# Shaping a nanobody interface against TorD

The target was a gammaproteobacterial protein annotated as the cytoplasmic chaperone TorD, possibly a single domain of it. The binding site centred on the end of a helix and the loop after it, with another helix alongside.

Target sequence: MTREEALNTAVKIVGGQTALANALSVKTGRGIRQQHIWNWLNRDGGLPAAYAPLVQSLCEEYGGSISCHDLCPEFYPMGASEPVSAN

Starting nanobody (VHH) sequence: QVQLVESGGGLVQAGGSLRLSCAASGATVSTWNMTWFRQAPGKEREFVAAVYAKGGRTTYLPSVKGRFTISRDNAKNTVYLQMSSLKPEDTAVYYCGGNDASYYDSGSGEFYWGQGTQVTVSS

Predicted complex (target, then binder):
């Protein structure tokens, strides 16, 4: 599963790109819009690592499952909830 | 111009209760996502509770779930946070926030914040 496929899975679990943007905005207090989600999927190569734990938690709220490792494997080894530093 | 004004903070003993209010103008609490955050000294703001515009679904920080209840009164354009079983670790400045939940058609996508109200829980 690629990073982009994992993010798109999270989008489906939450109910669409606009729904994910709203959920992220609510949880962070930042104005996150659907265009940010689209750019992550199509231009930026996936979800920024800082959002991975929140997206995992949101998917769990919606009855789905996607891990930080699925979303950002370079920063979250399998089963990790804490990021690793790249050297 | 969006204004969110919090009130109801104060000093309370551990185990006590408070109700915070957030009076909104320029925002419509019935069609907006409305959120409470808090910030303790030396820490970043953290999410506490939200009520989503669609369906009125609520979500809570796990450590407050079962103790705190978010609600809204659309007629008064006001959001509440009922806090019960308060603990010293709940001490913080509590902020009301929100954004327009519209599907692409209503505005800037900005998230708005109030000025905050202090809650202090003594043991």
């Amino acid at each position: 599963m690629t990073r982009e496929e994992a993010l798109n899975t999270a989008v489906k679990i939450v109910g669409g790109q606009t729904a994910l943007a709203n959920a992220l905005s609510v949880k962070t207090g930042r104005g996150i819009r659907q265009q940010h989600i689209w750019n992550w999927l199509n231009r930026d190569g996936g979800l920024p690592a800082a959002y991975a734990p929140l997206v995992q938690s949101l998917c769990e709220e919606y009855g789905g499952s996607i891990s930080c490792h699925d979303l950002c494997p370079e920063f979250y080894p399998m089963g990790a909830s804490e990021p690793v530093s790249a050297n | 111009q969006v204004q969110l004004v919090e009130s109801g903070g104060g000093l309370v003993q551990a185990g006590g209760s408070l109700r915070l209010s957030c009076a909104a103008s320029g925002a419509t609490v019935s069609t907006w996502n409305m959120t409470w955050f808090r910030q303790a000294p030396g820490k970043e703001r953290e999410f506490v509770a939200a009520v989503y515009a669609k369906g009125g679904r609520t979500t809570y920080l796990p450590s407050v779930k079962g103790r705190f209840t978010i609600s809204r009164d659309n007629a008064k354009n006001t959001v509440y946070l009922q806090m019960s079983s308060l603990k010293p670790e709940d001490t913080a400045v509590y902020y009301c926030g929100g954004n327009d939940a519209s599907y692409y058609d209503s505005g800037s996508g900005e998230f708005y914040w109030g000025q905050g109200t202090q809650v202090t829980v003594s043991s």

None of these binders was made or assayed, so all structures and outcomes were computed, not measured. Numbering ran sequentially along each chain, without an antibody scheme.

In the starting model, binder residues Asn33 and Thr35 of CDR1, framework Phe47, and Ala50 and Tyr52 of CDR2 surrounded target Val26. Binder Phe37, Phe111 and Trp113 covered the target from Lys27 to Arg30. Each mutant was built on, and compared with, the best design so far, called the baseline.

## The CDR3 edge and the cradle around target Val26

Ser108Gln was predicted to be harmless, leaving binding about the same. This CDR3 position only grazed target Arg33 with either side chain, so the longer amide apparently found nothing more to hold. Serine stayed.

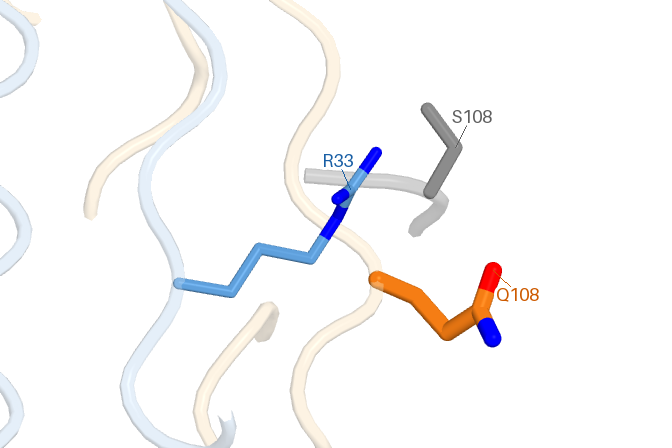
Ser108Gln beside target Arg33, with the old side chain in gray, the new one in orange and the target in blue. In every panel, a dashed line is a polar contact in that particular model; the text follows the consensus of the predictions, so the two can differ.

Asn33Gly + Tyr103Phe was predicted to weaken binding and was dropped. Binder Asn33 had rested against target Val26, whereas Tyr103 in CDR3 had no consistent partner. The mutant could not be placed reliably on the target. Glycine may have opened one wall of the cradle, although the two changes were not separated.

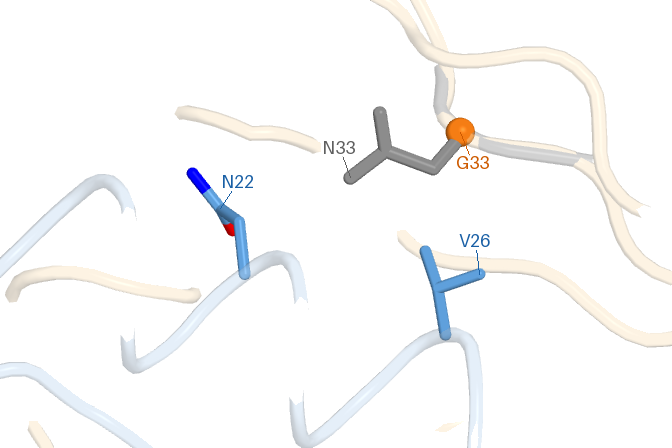
Asn33Gly overlaid on the baseline pose, with target Asn22 and Val26.

With Thr35Tyr + Tyr52Ile, the modelled interface deteriorated sharply, and the baseline stood. Binder Thr35 had touched target Val26, and binder Tyr52 had covered target Ala23 and Val26. No dependable pose remained. A bulky ring at position 35 could have crowded the valine, while isoleucine at 52 lacked tyrosine's broad, flat face.

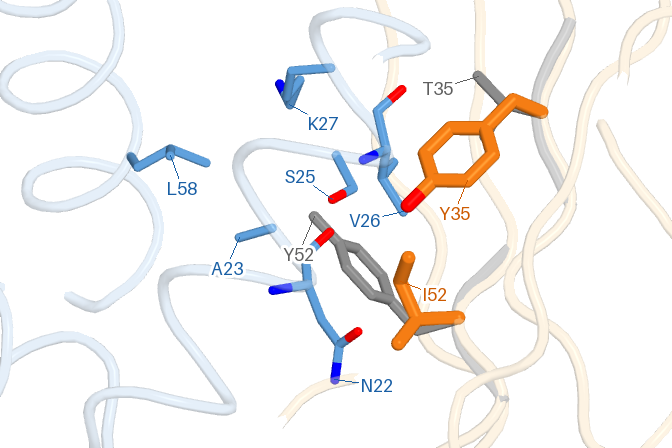
Thr35Tyr + Tyr52Ile overlaid on the baseline pose, near target Asn22, Ala23, Val26 and Lys27.

## CDR2 and CDR3 on the flanks of the site

Arg57Lys + Gly107Glu was predicted to improve binding and became the baseline. In CDR2, Arg57 had both leaned on and hydrogen-bonded to target Tyr62, while lysine kept only the packing. In CDR3, the backbone of Gly107 had bonded to target Arg33, which glutamate merely brushed. These contacts did not explain the gain.

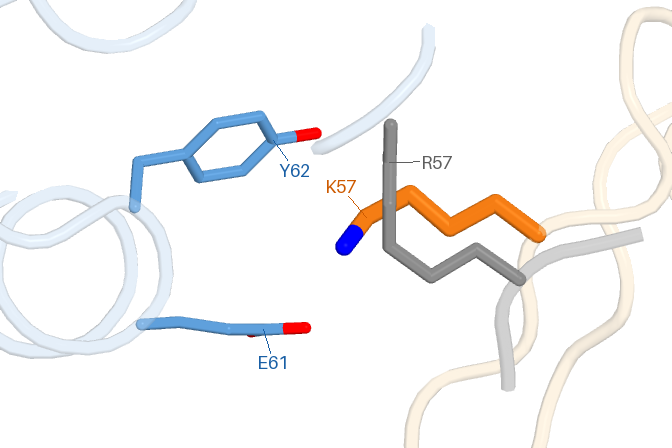
Arg57Lys beside target Glu61 and Tyr62.

Asn33Phe + Tyr52Ser was predicted to destabilize the complex severely and was discarded. Both original residues had touched target Val26, and the tyrosine also lay against target Asn22 and Ala23. The mutant had no trustworthy placement, suggesting that a new ring in CDR1 could not stand in for the one removed from CDR2.

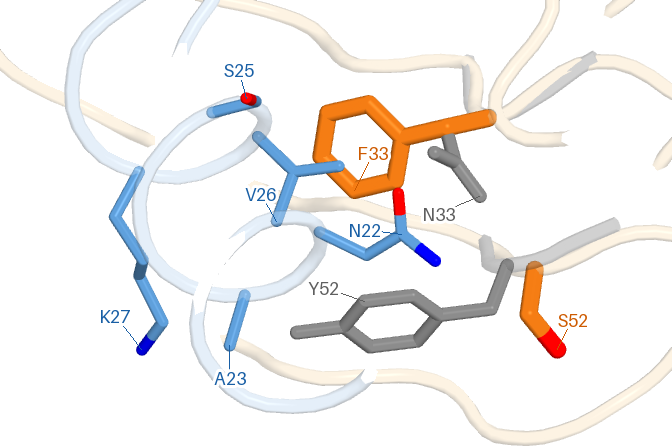
Asn33Phe + Tyr52Ser overlaid on the baseline pose, near target Asn22, Ala23 and Val26.

Glu107Ala made little difference to predicted binding, so glutamate was retained. Both side chains only skimmed target Arg33. The negative charge therefore seemed dispensable, and the earlier gain more likely came from binder Lys57 or from simply replacing the flexible glycine.

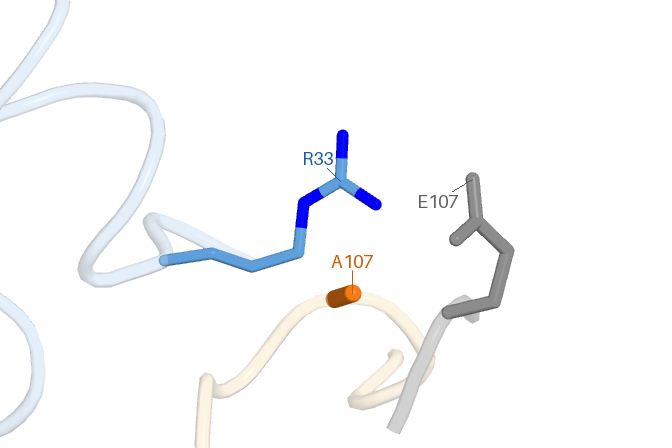
Glu107Ala beside target Arg33.

Tyr52Asn + Phe111Leu was predicted to impair binding and was not kept. Asparagine lost the tyrosine's hold on target Asn22, Ala23 and Val26. In CDR3, leucine still covered target Gly29 and Arg30 and added a main-chain hydrogen bond with that glycine. The binder shifted, and its Glu44 formed a salt bridge with target Lys27 but also approached the like-charged target Glu61. Binder Phe37 traded target Lys27 and Thr28 for Val26, which binder Asn33 released. The new polar contacts apparently did not repay the disturbed packing.

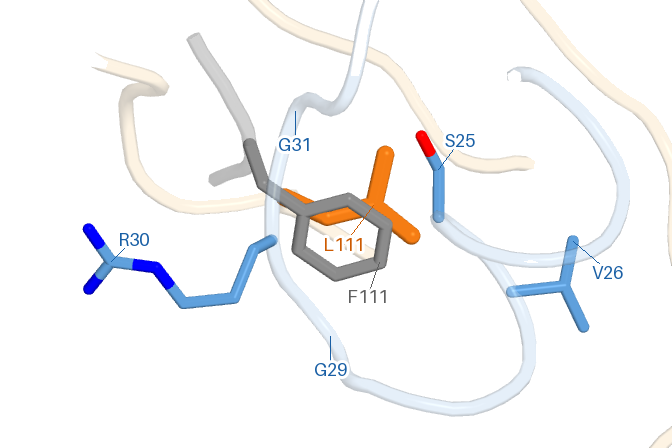
Phe111Leu with target Ser25, Val26, Gly29, Arg30 and Gly31.

Gly109Arg was predicted to be very harmful, and glycine stayed. This CDR3 residue had sat just within reach of target Gly31 and Arg33, and with arginine the model settled on no clear pose. Crowding, repulsion from target Arg33 or the loss of a backbone shape that needed glycine could each have been responsible.

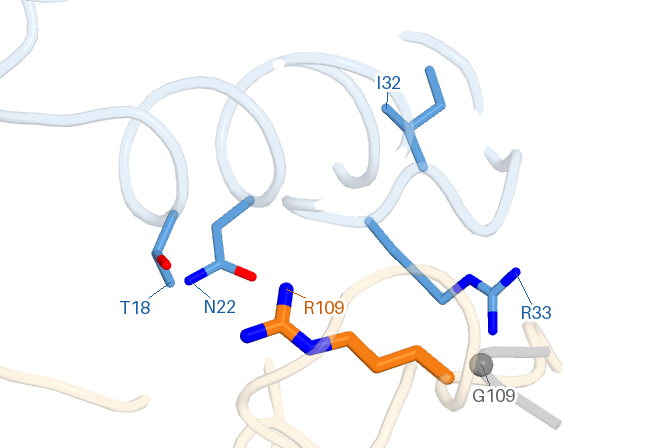
Gly109Arg overlaid on the baseline pose, with target Thr18, Asn22, Ile32 and Arg33.

For Thr59Glu + Ser106Leu, the prediction was weaker binding, and the pair was set aside. Thr59 in CDR2 had hydrogen-bonded to target Lys27 and Glu61. The mutant docked differently, with its Glu59 bonding to the backbone of target Ala49, while CDR3 position 106 lost its faint contact with target Arg33. An acid beside target Glu61 may have disfavored the original arrangement.

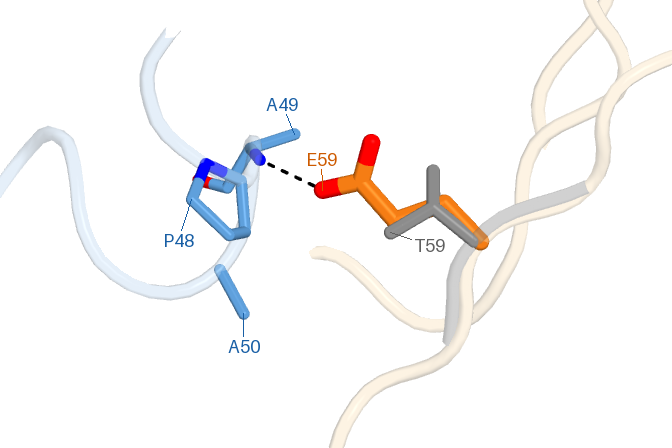
Thr59Glu with target Pro48, Ala49 and Ala50.

Tyr52Lys was predicted to weaken binding greatly and was rejected. The ring had spanned target Asn22, Ala23 and Val26, and no reliable pose emerged without it. This mutant isolated position 52. Together with the pairs containing isoleucine, serine and asparagine, it suggested that this largely nonpolar helix face preferred an aromatic partner.

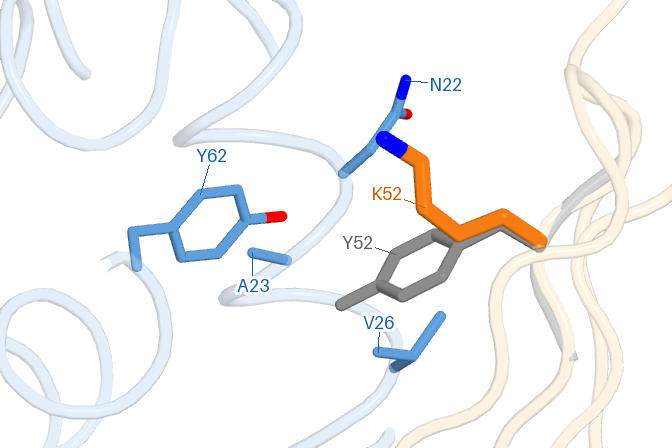
Tyr52Lys overlaid on the baseline pose, with target Asn22, Ala23, Val26 and Tyr62.

Thr59Arg was predicted to destabilize the complex markedly, so threonine remained. Its small hydroxyl-bearing side chain had fitted between the oppositely charged target Lys27 and Glu61, whereas the mutant's placement was uncertain. As with glutamate, a long charged side chain probably could not satisfy both neighbors.

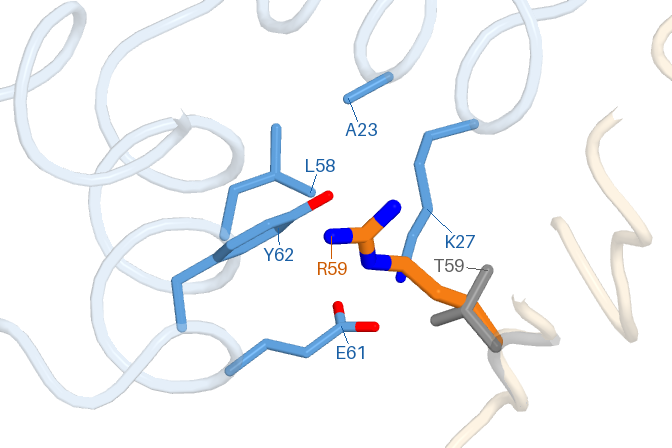
Thr59Arg overlaid on the baseline pose, near target Lys27, Leu58, Glu61 and Tyr62.

## CDR3 and the surroundings of target Arg33

Asn99Ile + Tyr104Thr was predicted to strengthen binding, and both changes were carried forward. Binder Asn99 had hardly reached target Ser25, but isoleucine settled against target Gly31 and Arg33. An exposed glycine and an arginine's hydrocarbon stem can both accommodate a nonpolar neighbor. Binder Tyr104 had lacked a stable contact, whereas threonine lay against target Gln34 and formed backbone-to-backbone hydrogen bonds with target Gln34 and Gln35.

Elsewhere, binder Ser106 gained packing against target His36 and binder Lys57 bonded to target Tyr62, although binder Arg45 lost a bond to the backbone of target Thr28. The wider CDR3 footprint plausibly explained the gain, but neither change could be credited alone.

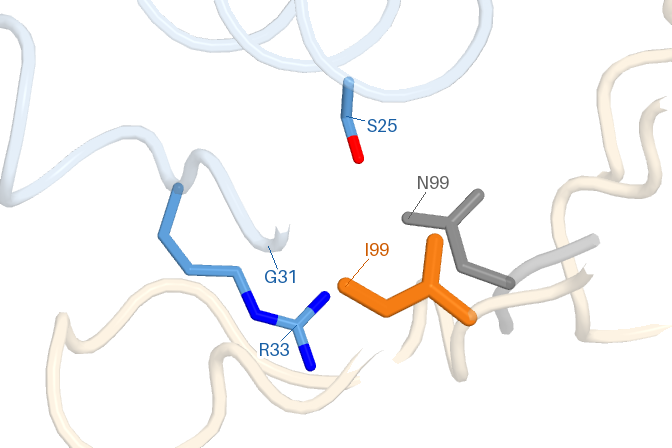
Asn99Ile with target Ser25, Gly31 and Arg33.

Asp105Tyr was predicted to be harmful and was dropped. Aspartate had only lightly touched target Arg33 and Gln35, and tyrosine found no lasting partner. Its neighbors also suffered: binder Thr104 lost its packing with target Gln34 and its bond to target Gln35, and binder Ser106 left target His36. Aspartate may thus have helped position the loop.

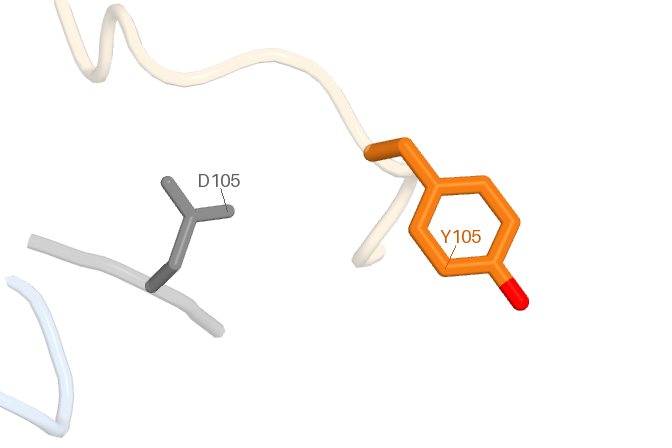
Asp105Tyr, with no target residue near enough to be drawn.

The modelled interface of Ile99Val + Ser108Met deteriorated, leaving the baseline in place. Valine, one carbon smaller, only grazed target Ser25 and Arg33, where isoleucine had packed against target Gly31 and Arg33. Binder Ser108 had by now acquired a bond from its backbone to that arginine, which methionine did not keep. Either loss could have mattered.

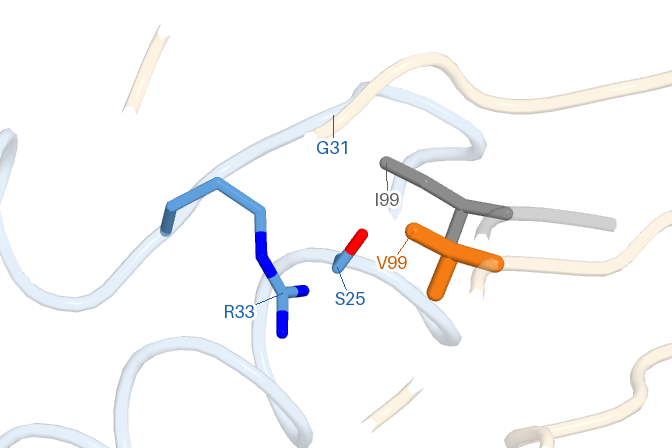
Ile99Val with target Ser25, Gly31 and Arg33.

Thr59His + Thr104Phe was predicted to impair binding severely and was not adopted. In this baseline, binder Thr59 only brushed target Lys27 and Glu61, while histidine packed against the first and bonded to the second. Phenylalanine, however, lost the hold on target Gln34 and Gln35. The pose moved, breaking the contacts of binder Asn33, Tyr52 and Ser106 with target Asn22, Ala23 and His36, respectively. Losses across the interface seemed to outweigh a local gain.

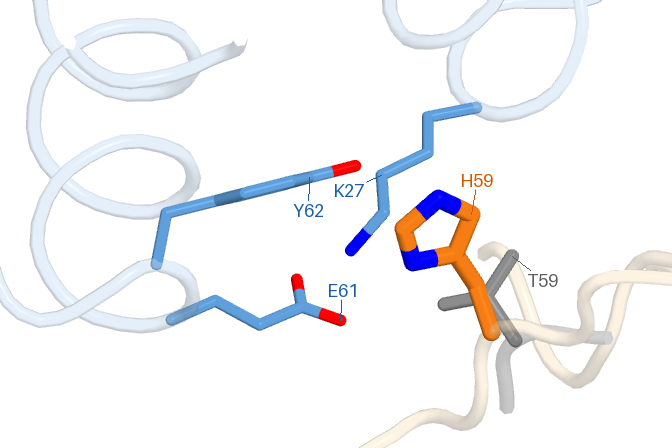
Thr59His with target Lys27, Glu61 and Tyr62.

Ile99Leu + Phe111Val was predicted to be highly harmful and was discarded. The original pair had covered target Gly29, Arg30, Gly31 and Arg33, but the mutant yielded no credible pose. Since both replacements were hydrophobic, shape and size probably mattered at one or both positions.

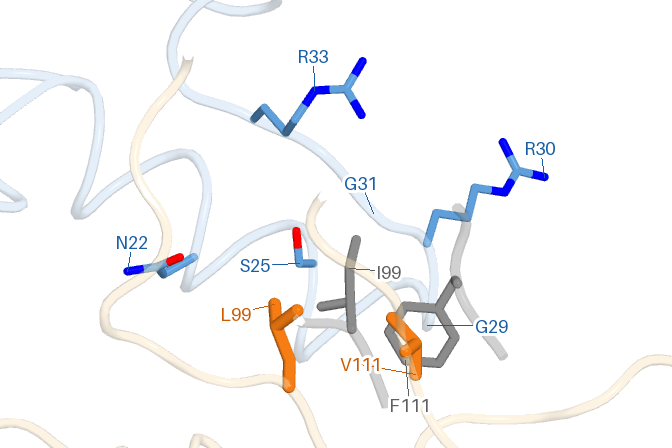
Ile99Leu + Phe111Val near target Gly29, Arg30, Gly31 and Arg33.

## CDR1 and the base of CDR3

Thr35Ile was predicted to weaken binding sharply, and threonine was kept. In this baseline it hydrogen-bonded to the backbone of target Val26, whereas isoleucine, lacking a hydroxyl, could only rest against that residue. Binder Asn33, Ala50 and Tyr103 also lost contacts with target Asn22, Val26 and Arg33, respectively. The position appeared to need a small polar side chain, consistent with the earlier mutant that placed tyrosine there.

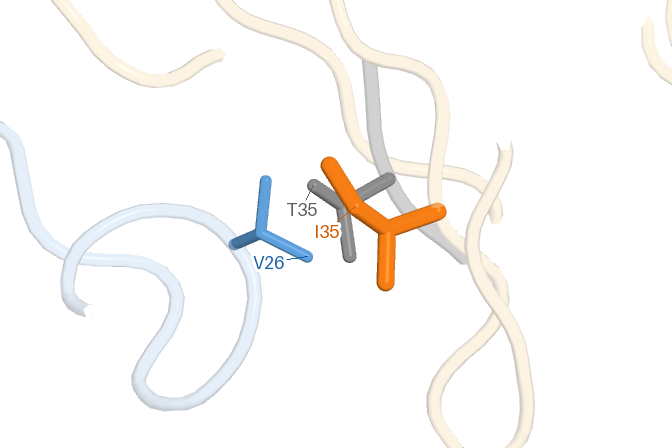
Thr35Ile beside target Val26.

With Asn33His + Phe111Leu, the modelled interface deteriorated greatly, so neither change was retained. Histidine touched target Asn22 and Val26 but lacked asparagine's hydrogen bond to the former. Leucine kept contact with target Gly29 and Arg30 and added target Ser25. As the binder shifted, its Arg45 engaged target Gly29, its Tyr52 left target Asn22 and bonded to target Glu61, and its Phe47 and Ala50 came off target Val26. Opening the cradle likely cost more than the new contacts supplied.

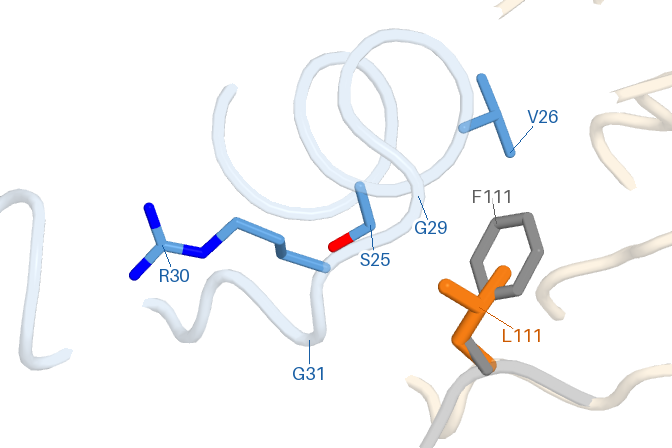
Phe111Leu with target Ser25, Val26, Gly29, Arg30 and Gly31.

Glu110Gly was predicted to stabilize the complex and was carried forward. Neither residue at this CDR3 position touched the target consistently, so the contacts offered no explanation. Glycine might have let the loop bend more easily beside binder Phe111.

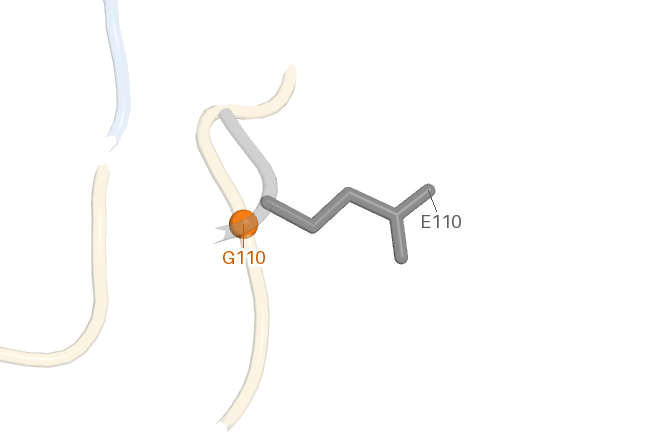
Glu110Gly, with no target residue near enough to be drawn.

## The whole interface

The best design combined Arg57Lys + Asn99Ile + Tyr104Thr + Gly107Glu + Glu110Gly. It was predicted to bind far better than the starting nanobody, and its interface was modelled with confidence.

Final sequence: QVQLVESGGGLVQAGGSLRLSCAASGATVSTWNMTWFRQAPGKEREFVAAVYAKGGKTTYLPSVKGRFTISRDNAKNTVYLQMSSLKPEDTAVYYCGGIDASYTDSESGGFYWGQGTQVTVSS

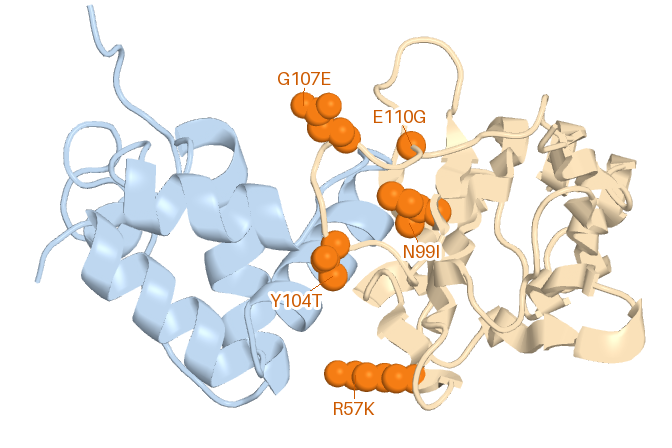
The final complex, with the target in pale blue, the binder in pale orange and side chains that differ from the start as orange spheres.

The predictions favored a close-fitting cradle around target Val26. On the binder, this meant an aromatic Tyr52, small hydrogen-bonding Asn33 and Thr35, and nonpolar Phe47 and Ala50, although the last two were never varied. At the rim, they favored binder Lys57 beside target Tyr62 and a short, neutral Thr59 near target Glu61.

Along the target loop, they favored binder Phe111, next to the unvaried Phe37 and Trp113, and a branched, nonpolar Ile99 against target Gly31 and Arg33. Much of the remaining CDR3 grip came from its backbone, with Asp100, Tyr103 and Ser108 bonding to target Arg33, and Thr104 and Ser106 reaching target Gln34 to His36. Compact polar residues at binder positions 104 to 106 and glycines at 109 and 110 appeared to suit that arrangement.

The predictions argued against removing the ring at binder position 52, enlarging position 35, placing long charged side chains at 59 or 109, and putting aromatic bulk at 104 or 105. Every pair that shrank binder Phe111 also fared worse. Above all, they favored extending the CDR3 contacts while leaving the cradle around target Val26 intact.